# Mutating an antibody against a Streptomyces DUF6197 protein

The surface our antibody covered was an arginine-rich stretch of helix, the loop running out of it, and parts of the helices nearby. It belongs to a DUF6197 family protein from Streptomyces.

Here is the target: MAPDEVLRKAATIIDRDGHNKYGSFAWPPPGDPNADSARIQPVEEAGRSAPVSATGAIERAAWGTVMEFALSTPNFDAQYAQCLQAQNYFLRWVRRNCAIWDVSSWNDDRDTTAEDVARALRQAARDWPAWSAAARA

And here is the starting Fv: VH: QVQLQESGPGLVKPSETLSLTCSVSGASISSYASIWIRQPAGKGLEWIGRFSPFAKPGYNPSLRSRVTMSVDTSKNQFSLKLTSVTAADTAVYYCARLDSYLGEYGVFDYWGQGTLVTVSS VL: DIQMTQSPATLSASVGDRVSITCRASQSISEYLAWYQQKPGKAPKLLIYKASTLQSGVPSRFSGSGSGSEFTLTISSLQPDDFAIYYCQQGPYPPKTFGQGTKVEIK

Computed backbone of the complex, before any changes:
């Protein structure tokens, strides 16, 4: 998958699974009816389906889970380069378009919303062909 | 290609609001972060803040309570307001923008010519 | 805020001299340092980014070095066009901050 395909998929993941701050995925997941008990869902399941940061969404787009659990996936190595390329591109895009040094600072800002994150991921995907062409020149 | 030009009153009375506009040609302001930087007399350069369509405005903490940035996408312009000015706000004000290749290093390649704003006290 | 400290504040030199300007950051900024040249009545002009990469159109007599918290701008053979004020700037950390400037003036 090229960076634009990964980022579009990550935006859909944010819309579907929700947005998280201060970590790649939420743990324990918000709204879990067992949040006050010892019966919390397995952490690996949260890696696949809990709210995610922008970084976690890109990872889930690449591996179906977050980096913490991706090592055990059968396609880890094959998709590692694609995930890294999309993450590096999105970092550069955030620096340029937001004037913010890193994705986590942007993602974790008090006022950042799930809508802001999904919109940024989609716009970065839309900008990729021009970035790719300019980089080769 | 990309050009920036500051405009606004060169003289502002103490306690009033300084208002400046940056007109941009050769690129859409809705696609990039918009920047204000100033240079007070006898001092170096001071970053004022940024506006981006993809993030909340970020302002220098030293000015944050007095600064508002805004955009008018139909005119391809972005603006600065600085309230309750004093003589310490006398400076040359620059608008700036990140380049697509250089922005990843946090540097400013596109600058306006600058405009002097004097706060008469 | 990251403090950017330049030295010297003023540097008197002759055409043809080799000159160097030092910039220190109050904490590591890796290699994300820029150098600007400013002439009277003009906006700053980017010379160097990423500590050592020359901006397009900048003469090869300009060079930059350093990483972490200490950086140097060098002009190998000073030309009349090089008498100006030079600023360093750190990229990573808001608020973005500049050094106080180094004036290079004719001896």

The structures and binding changes all came from a prediction model, with nothing measured in the lab. HC and LC mark the antibody's heavy and light chains, each numbered sequentially. We compared each variant with the reference, meaning the best design up to that point.

## 1. LC G91A

LC G91A yielded a binder predicted to grip the target more firmly than the starting design. In CDR-L3, glycine had only grazed target Trp101, whereas alanine packed against it, joining LC Tyr32 and Pro92. The methyl probably filled a small gap beside the indole ring. This variant became the reference.

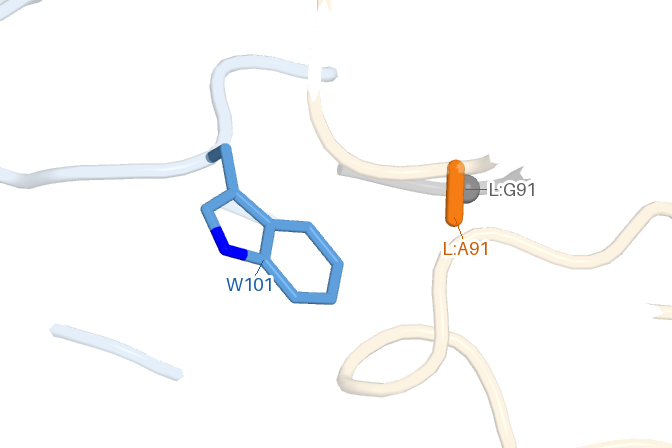
LC G91A beside target Trp101, with the old side chain in gray, the new one in orange and the target in blue. Dashes in these pictures mark polar contacts in a single prediction; some don't hold up in repeat predictions, and the text doesn't count them.

## 2. HC A33V

Basically, HC A33V pushed predicted binding nowhere. This CDR-H1 alanine had rested on target Cys98 and Ala99 and made a backbone-to-backbone hydrogen bond with target Arg96. Valine kept the packing and extended it to Asn97, but lost the bond. Other contacts with Arg96 shifted from CDR-H1 to CDR-H3, so gains and losses may have cancelled. We kept alanine.

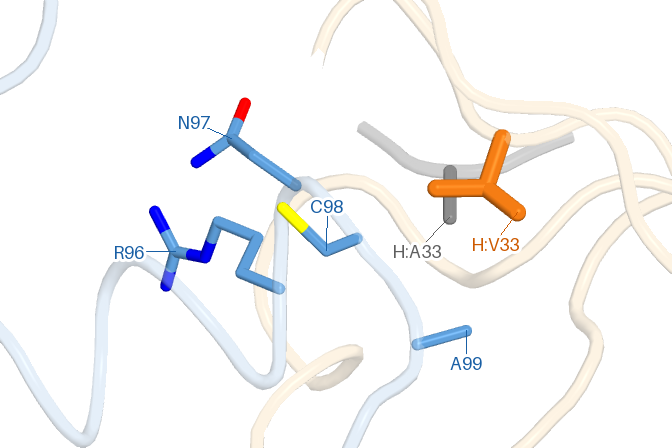
HC A33V with target Arg96, Asn97, Cys98 and Ala99.

## 3. HC F54W

The bottom line on HC F54W was poorer predicted binding. Phenylalanine in CDR-H2 lay against target Trp93, Arg119, Ala120 and Gln123, its backbone hydrogen-bonded to Trp106. Tryptophan kept all of that and also reached Asn97, so the contacts alone did not explain the loss. Perhaps the larger ring fitted less comfortably. Phenylalanine stayed.

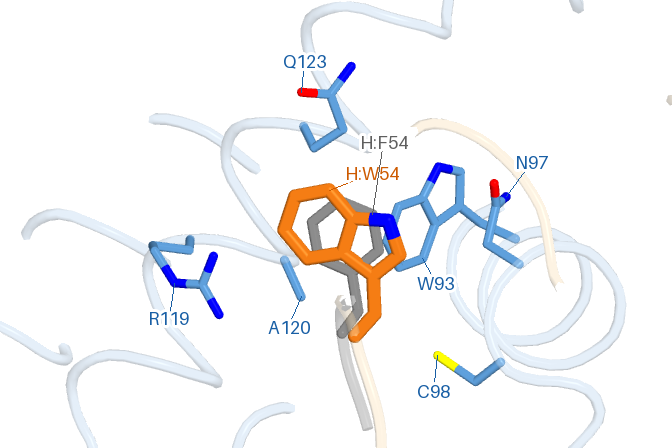
HC F54W among target Trp93, Asn97, Cys98, Arg119, Ala120 and Gln123.

## 4. HC A33G

Against the target, HC A33G made for a far worse binder in the model. Glycine kept the backbone bond to target Arg96 and added one to Asn97, but no longer packed on Cys98 and Ala99. Since valine had preserved that packing and was tolerated, the nonpolar contact seemed to matter more than extra hydrogen bonds. We discarded the variant.

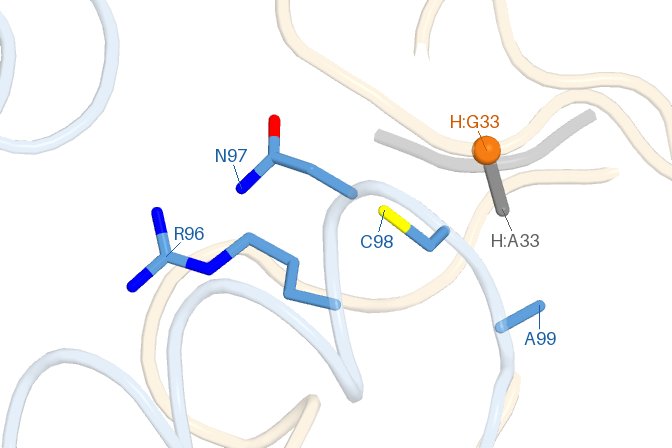
HC A33G next to target Arg96, Asn97, Cys98 and Ala99.

## 5. HC K56R

Carrying HC K56R, the binder formed a predicted interaction that matched the reference's. The CDR-H2 lysine had a salt bridge with target Asp111, and arginine's broader charged group bridged to both Asp109 and Asp111. Exposed charge pairs compete with water, which may be why the second added nothing. Lysine remained.

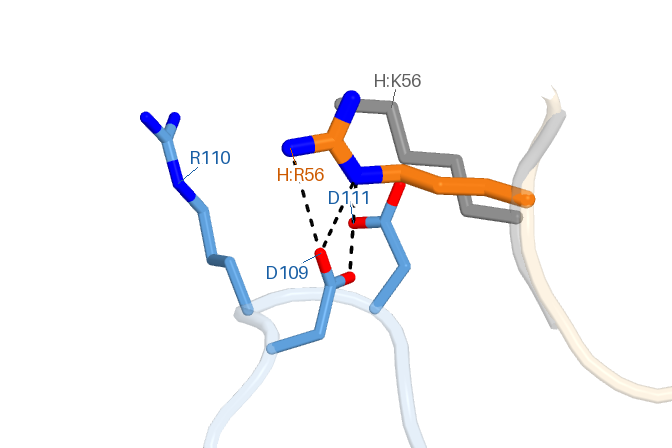
HC K56R facing target Asp109, Arg110 and Asp111.

## 6. HC G106A

With HC G106A, the modelled association seemed to deteriorate. This CDR-H3 glycine had just brushed target Trp101, and alanine packed on it. Notice that the same contact gain had accompanied an improvement at LC position 91. Here, the loop may have needed glycine's backbone freedom, a cost the contacts would not show. We kept glycine.

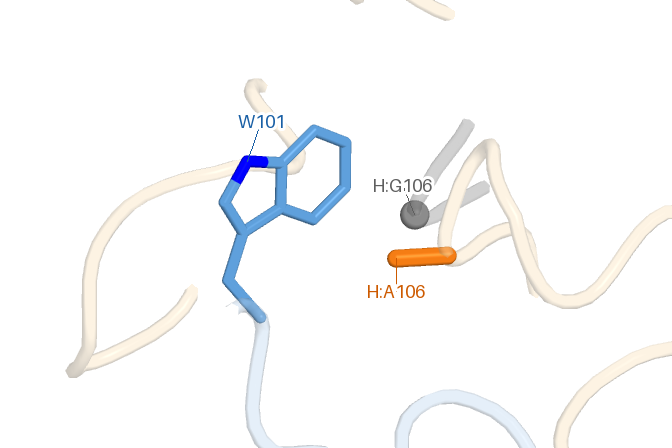
HC G106A beside target Trp101.

## 7. HC A33L

HC A33L yielded a binder predicted to grip far less firmly, and we dropped it. Where alanine had sat on target Cys98 and Ala99, leucine gave no reliable bound structure to inspect. Taken with glycine and valine, this suggested a site that needed a side chain but had room only for a small one.

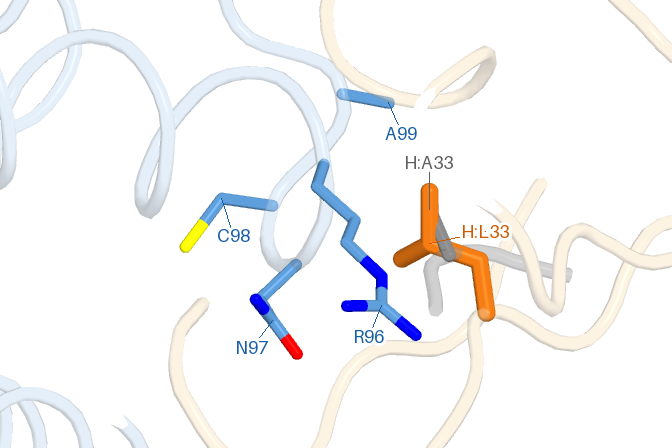
HC A33L with target Arg96, Asn97, Cys98 and Ala99.

## 8. HC S31G

HC S31G pushed predicted binding upward. The CDR-H1 serine had hydrogen-bonded through its backbone to target Arg96, and glycine bonded to both Arg96 and Asn97. Removing the side chain plausibly let the main chain settle against the end of the target helix. This became the reference, with LC G91A still in place.

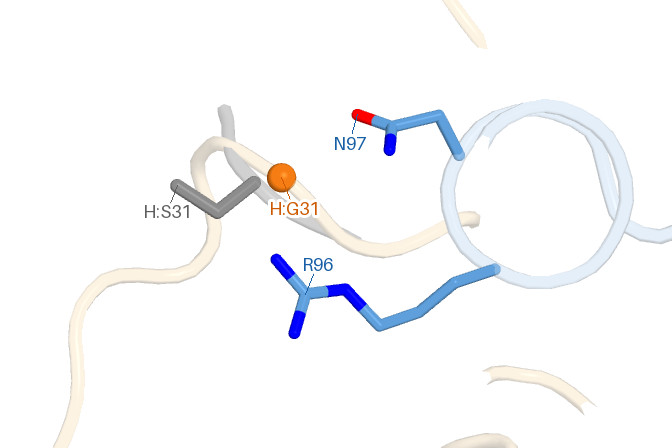
HC S31G near target Arg96 and Asn97.

## 9. HC Y101R

For HC Y101R, the bottom line was that predicted binding went unaffected. Neither tyrosine nor arginine held a consistent contact with the target from this CDR-H3 position, which likely explains the indifference. The salt bridge from HC Lys56 to target Asp111 also disappeared at no evident cost. Tyrosine stayed.

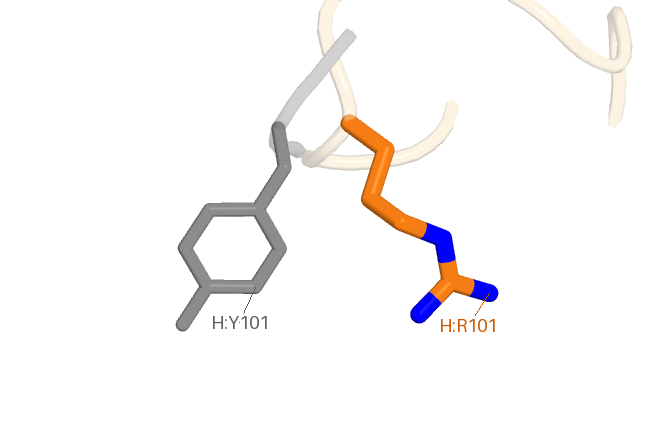
HC Y101R, with no target residue near enough to be drawn.

## 10. HC Y105F

HC Y105F made for an essentially unchanged binder in the model. Both rings, in CDR-H3, only skimmed target Trp101, so the hydroxyl apparently did little there. HC Leu102 lost its packing on target Trp131 without a clear penalty. We left the reference alone.

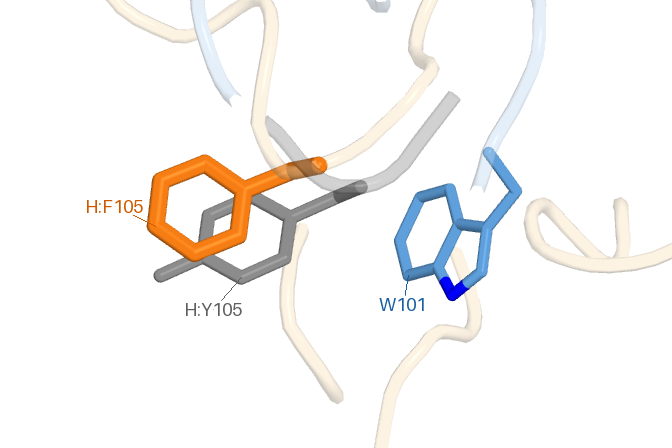
HC Y105F near target Trp101.

## 11. HC L98Y

Carrying HC L98Y, the binder formed an interaction predicted to be stronger than the reference's. Leucine, at the base of CDR-H3, had packed on target Ala99. Tyrosine kept that contact and reached target Arg95, and aromatic rings often sit well against arginine. HC Asp99 also gained packing on target Arg96, and HC Leu102 on target Ala134, suggesting a better-seated loop. We carried this forward as the reference.

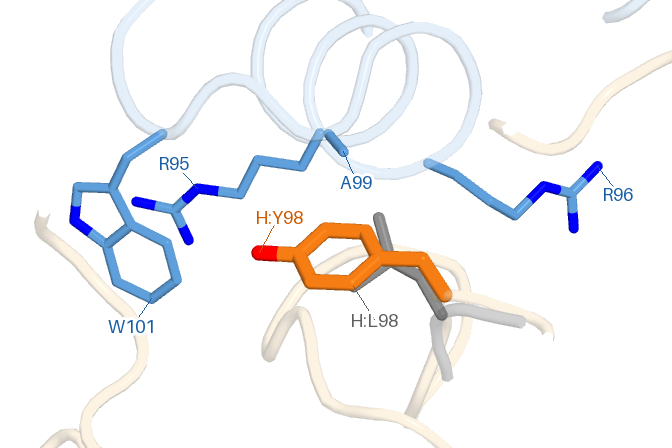
HC L98Y with target Arg95, Arg96, Ala99 and Trp101.

## 12. HC L102P

With HC L102P, the predicted association seemed to deteriorate sharply. This CDR-H3 leucine had packed on target Trp131, Ala134 and Ala135, with a backbone hydrogen bond to Arg92. Proline touched Arg92 and Trp131 but lost the bond and both alanines, while HC Glu104 lost its backbone bond to target Arg95. Shorter, rigid and without an amide hydrogen, proline probably reshaped the loop. Leucine stayed.

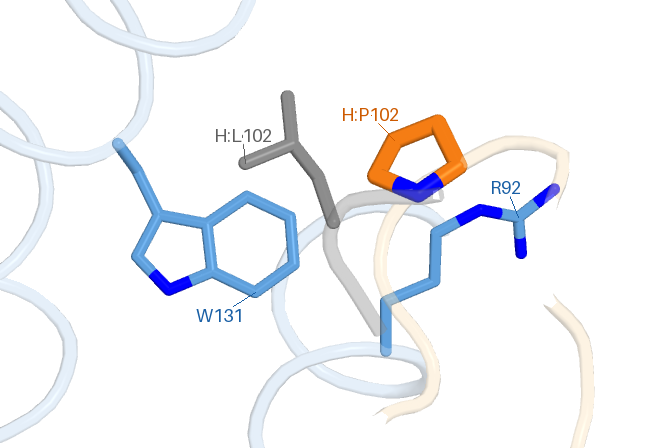
HC L102P with target Arg92 and Trp131, the old binder overlaid on the new pose.

## 13. HC G31A

HC G31A yielded a binder expected to hold the target far less firmly. Glycine's backbone bonds to target Arg96 and Asn97 gave way to glancing contact, and HC Glu104 again lost its bond to target Arg95. Even a methyl seemed to disturb the main chain's fit, though why serine had apparently cost less was unclear. We kept glycine.

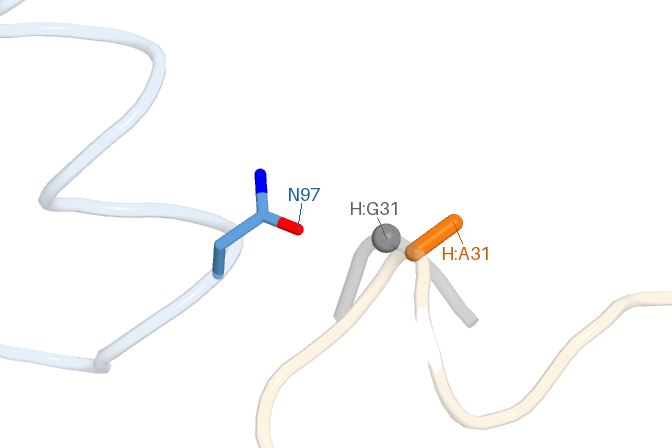
HC G31A beside target Asn97.

## 14. HC G31Y

Basically, HC G31Y pushed predicted binding steeply downward. Tyrosine retained the backbone bond to target Asn97 but lost the one to Arg96. HC Tyr32 lost its hydrogen bond to that arginine, HC Asp99 its packing there, and HC Leu102 its contact with target Ala134. As with serine and alanine, having a side chain here seemed a handicap, and glycine remained.

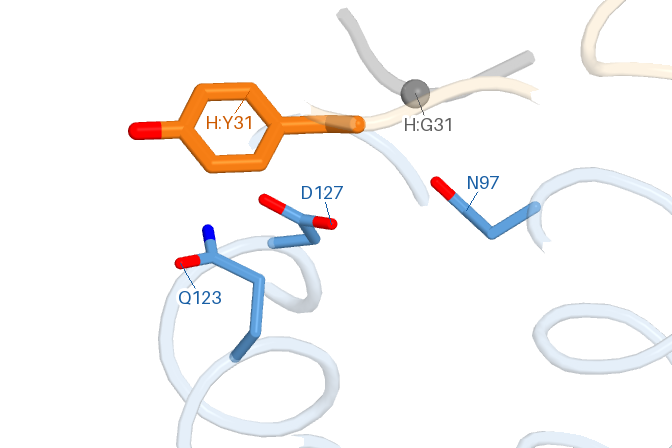
HC G31Y with target Asn97, Gln123 and Asp127.

## What this target wants

Our best design carried LC G91A + HC S31G + HC L98Y. It was predicted to bind far better than the start, with a confidently modelled interface.

Here is its sequence: VH: QVQLQESGPGLVKPSETLSLTCSVSGASISGYASIWIRQPAGKGLEWIGRFSPFAKPGYNPSLRSRVTMSVDTSKNQFSLKLTSVTAADTAVYYCARYDSYLGEYGVFDYWGQGTLVTVSS VL: DIQMTQSPATLSASVGDRVSITCRASQSISEYLAWYQQKPGKAPKLLIYKASTLQSGVPSRFSGSGSGSEFTLTISSLQPDDFAIYYCQQAPYPPKTFGQGTKVEIK

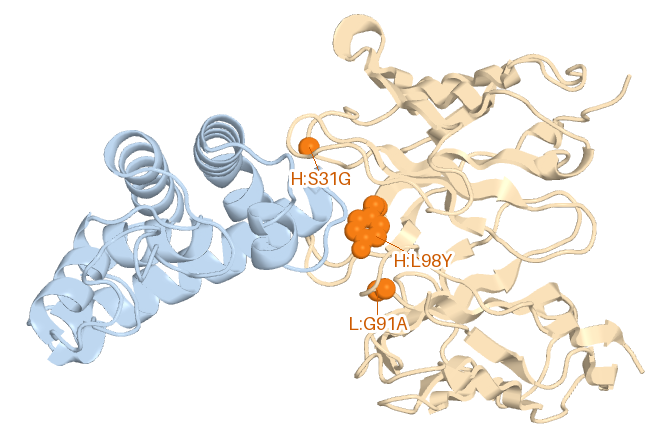
The final complex, with the target in pale blue, the binder in pale orange and the side chains that differ from the start as orange spheres.

The predictions favored a close fit along target Arg95 to Ala99. That meant glycine at HC 31 for backbone bonds to Arg96 and Asn97, a small nonpolar side chain at HC 33 over Cys98 and Ala99, and tyrosine at HC 98 against Arg95. HC Arg50 and Ser52, never mutated, bonded to the target backbone in the same stretch.

Around that core, they favored phenylalanine at HC 54 by target Trp93, leucine at HC 102 by target Trp131, and alanine at LC 91 against target Trp101. The mutations tried at HC 56, 101 and 105 made little difference.

They argued against a side chain at HC 31, glycine or leucine at HC 33, tryptophan at HC 54, proline at HC 102 and alanine at HC 106. On this modelled surface, an added contact was not enough by itself, and side-chain size had to suit each position.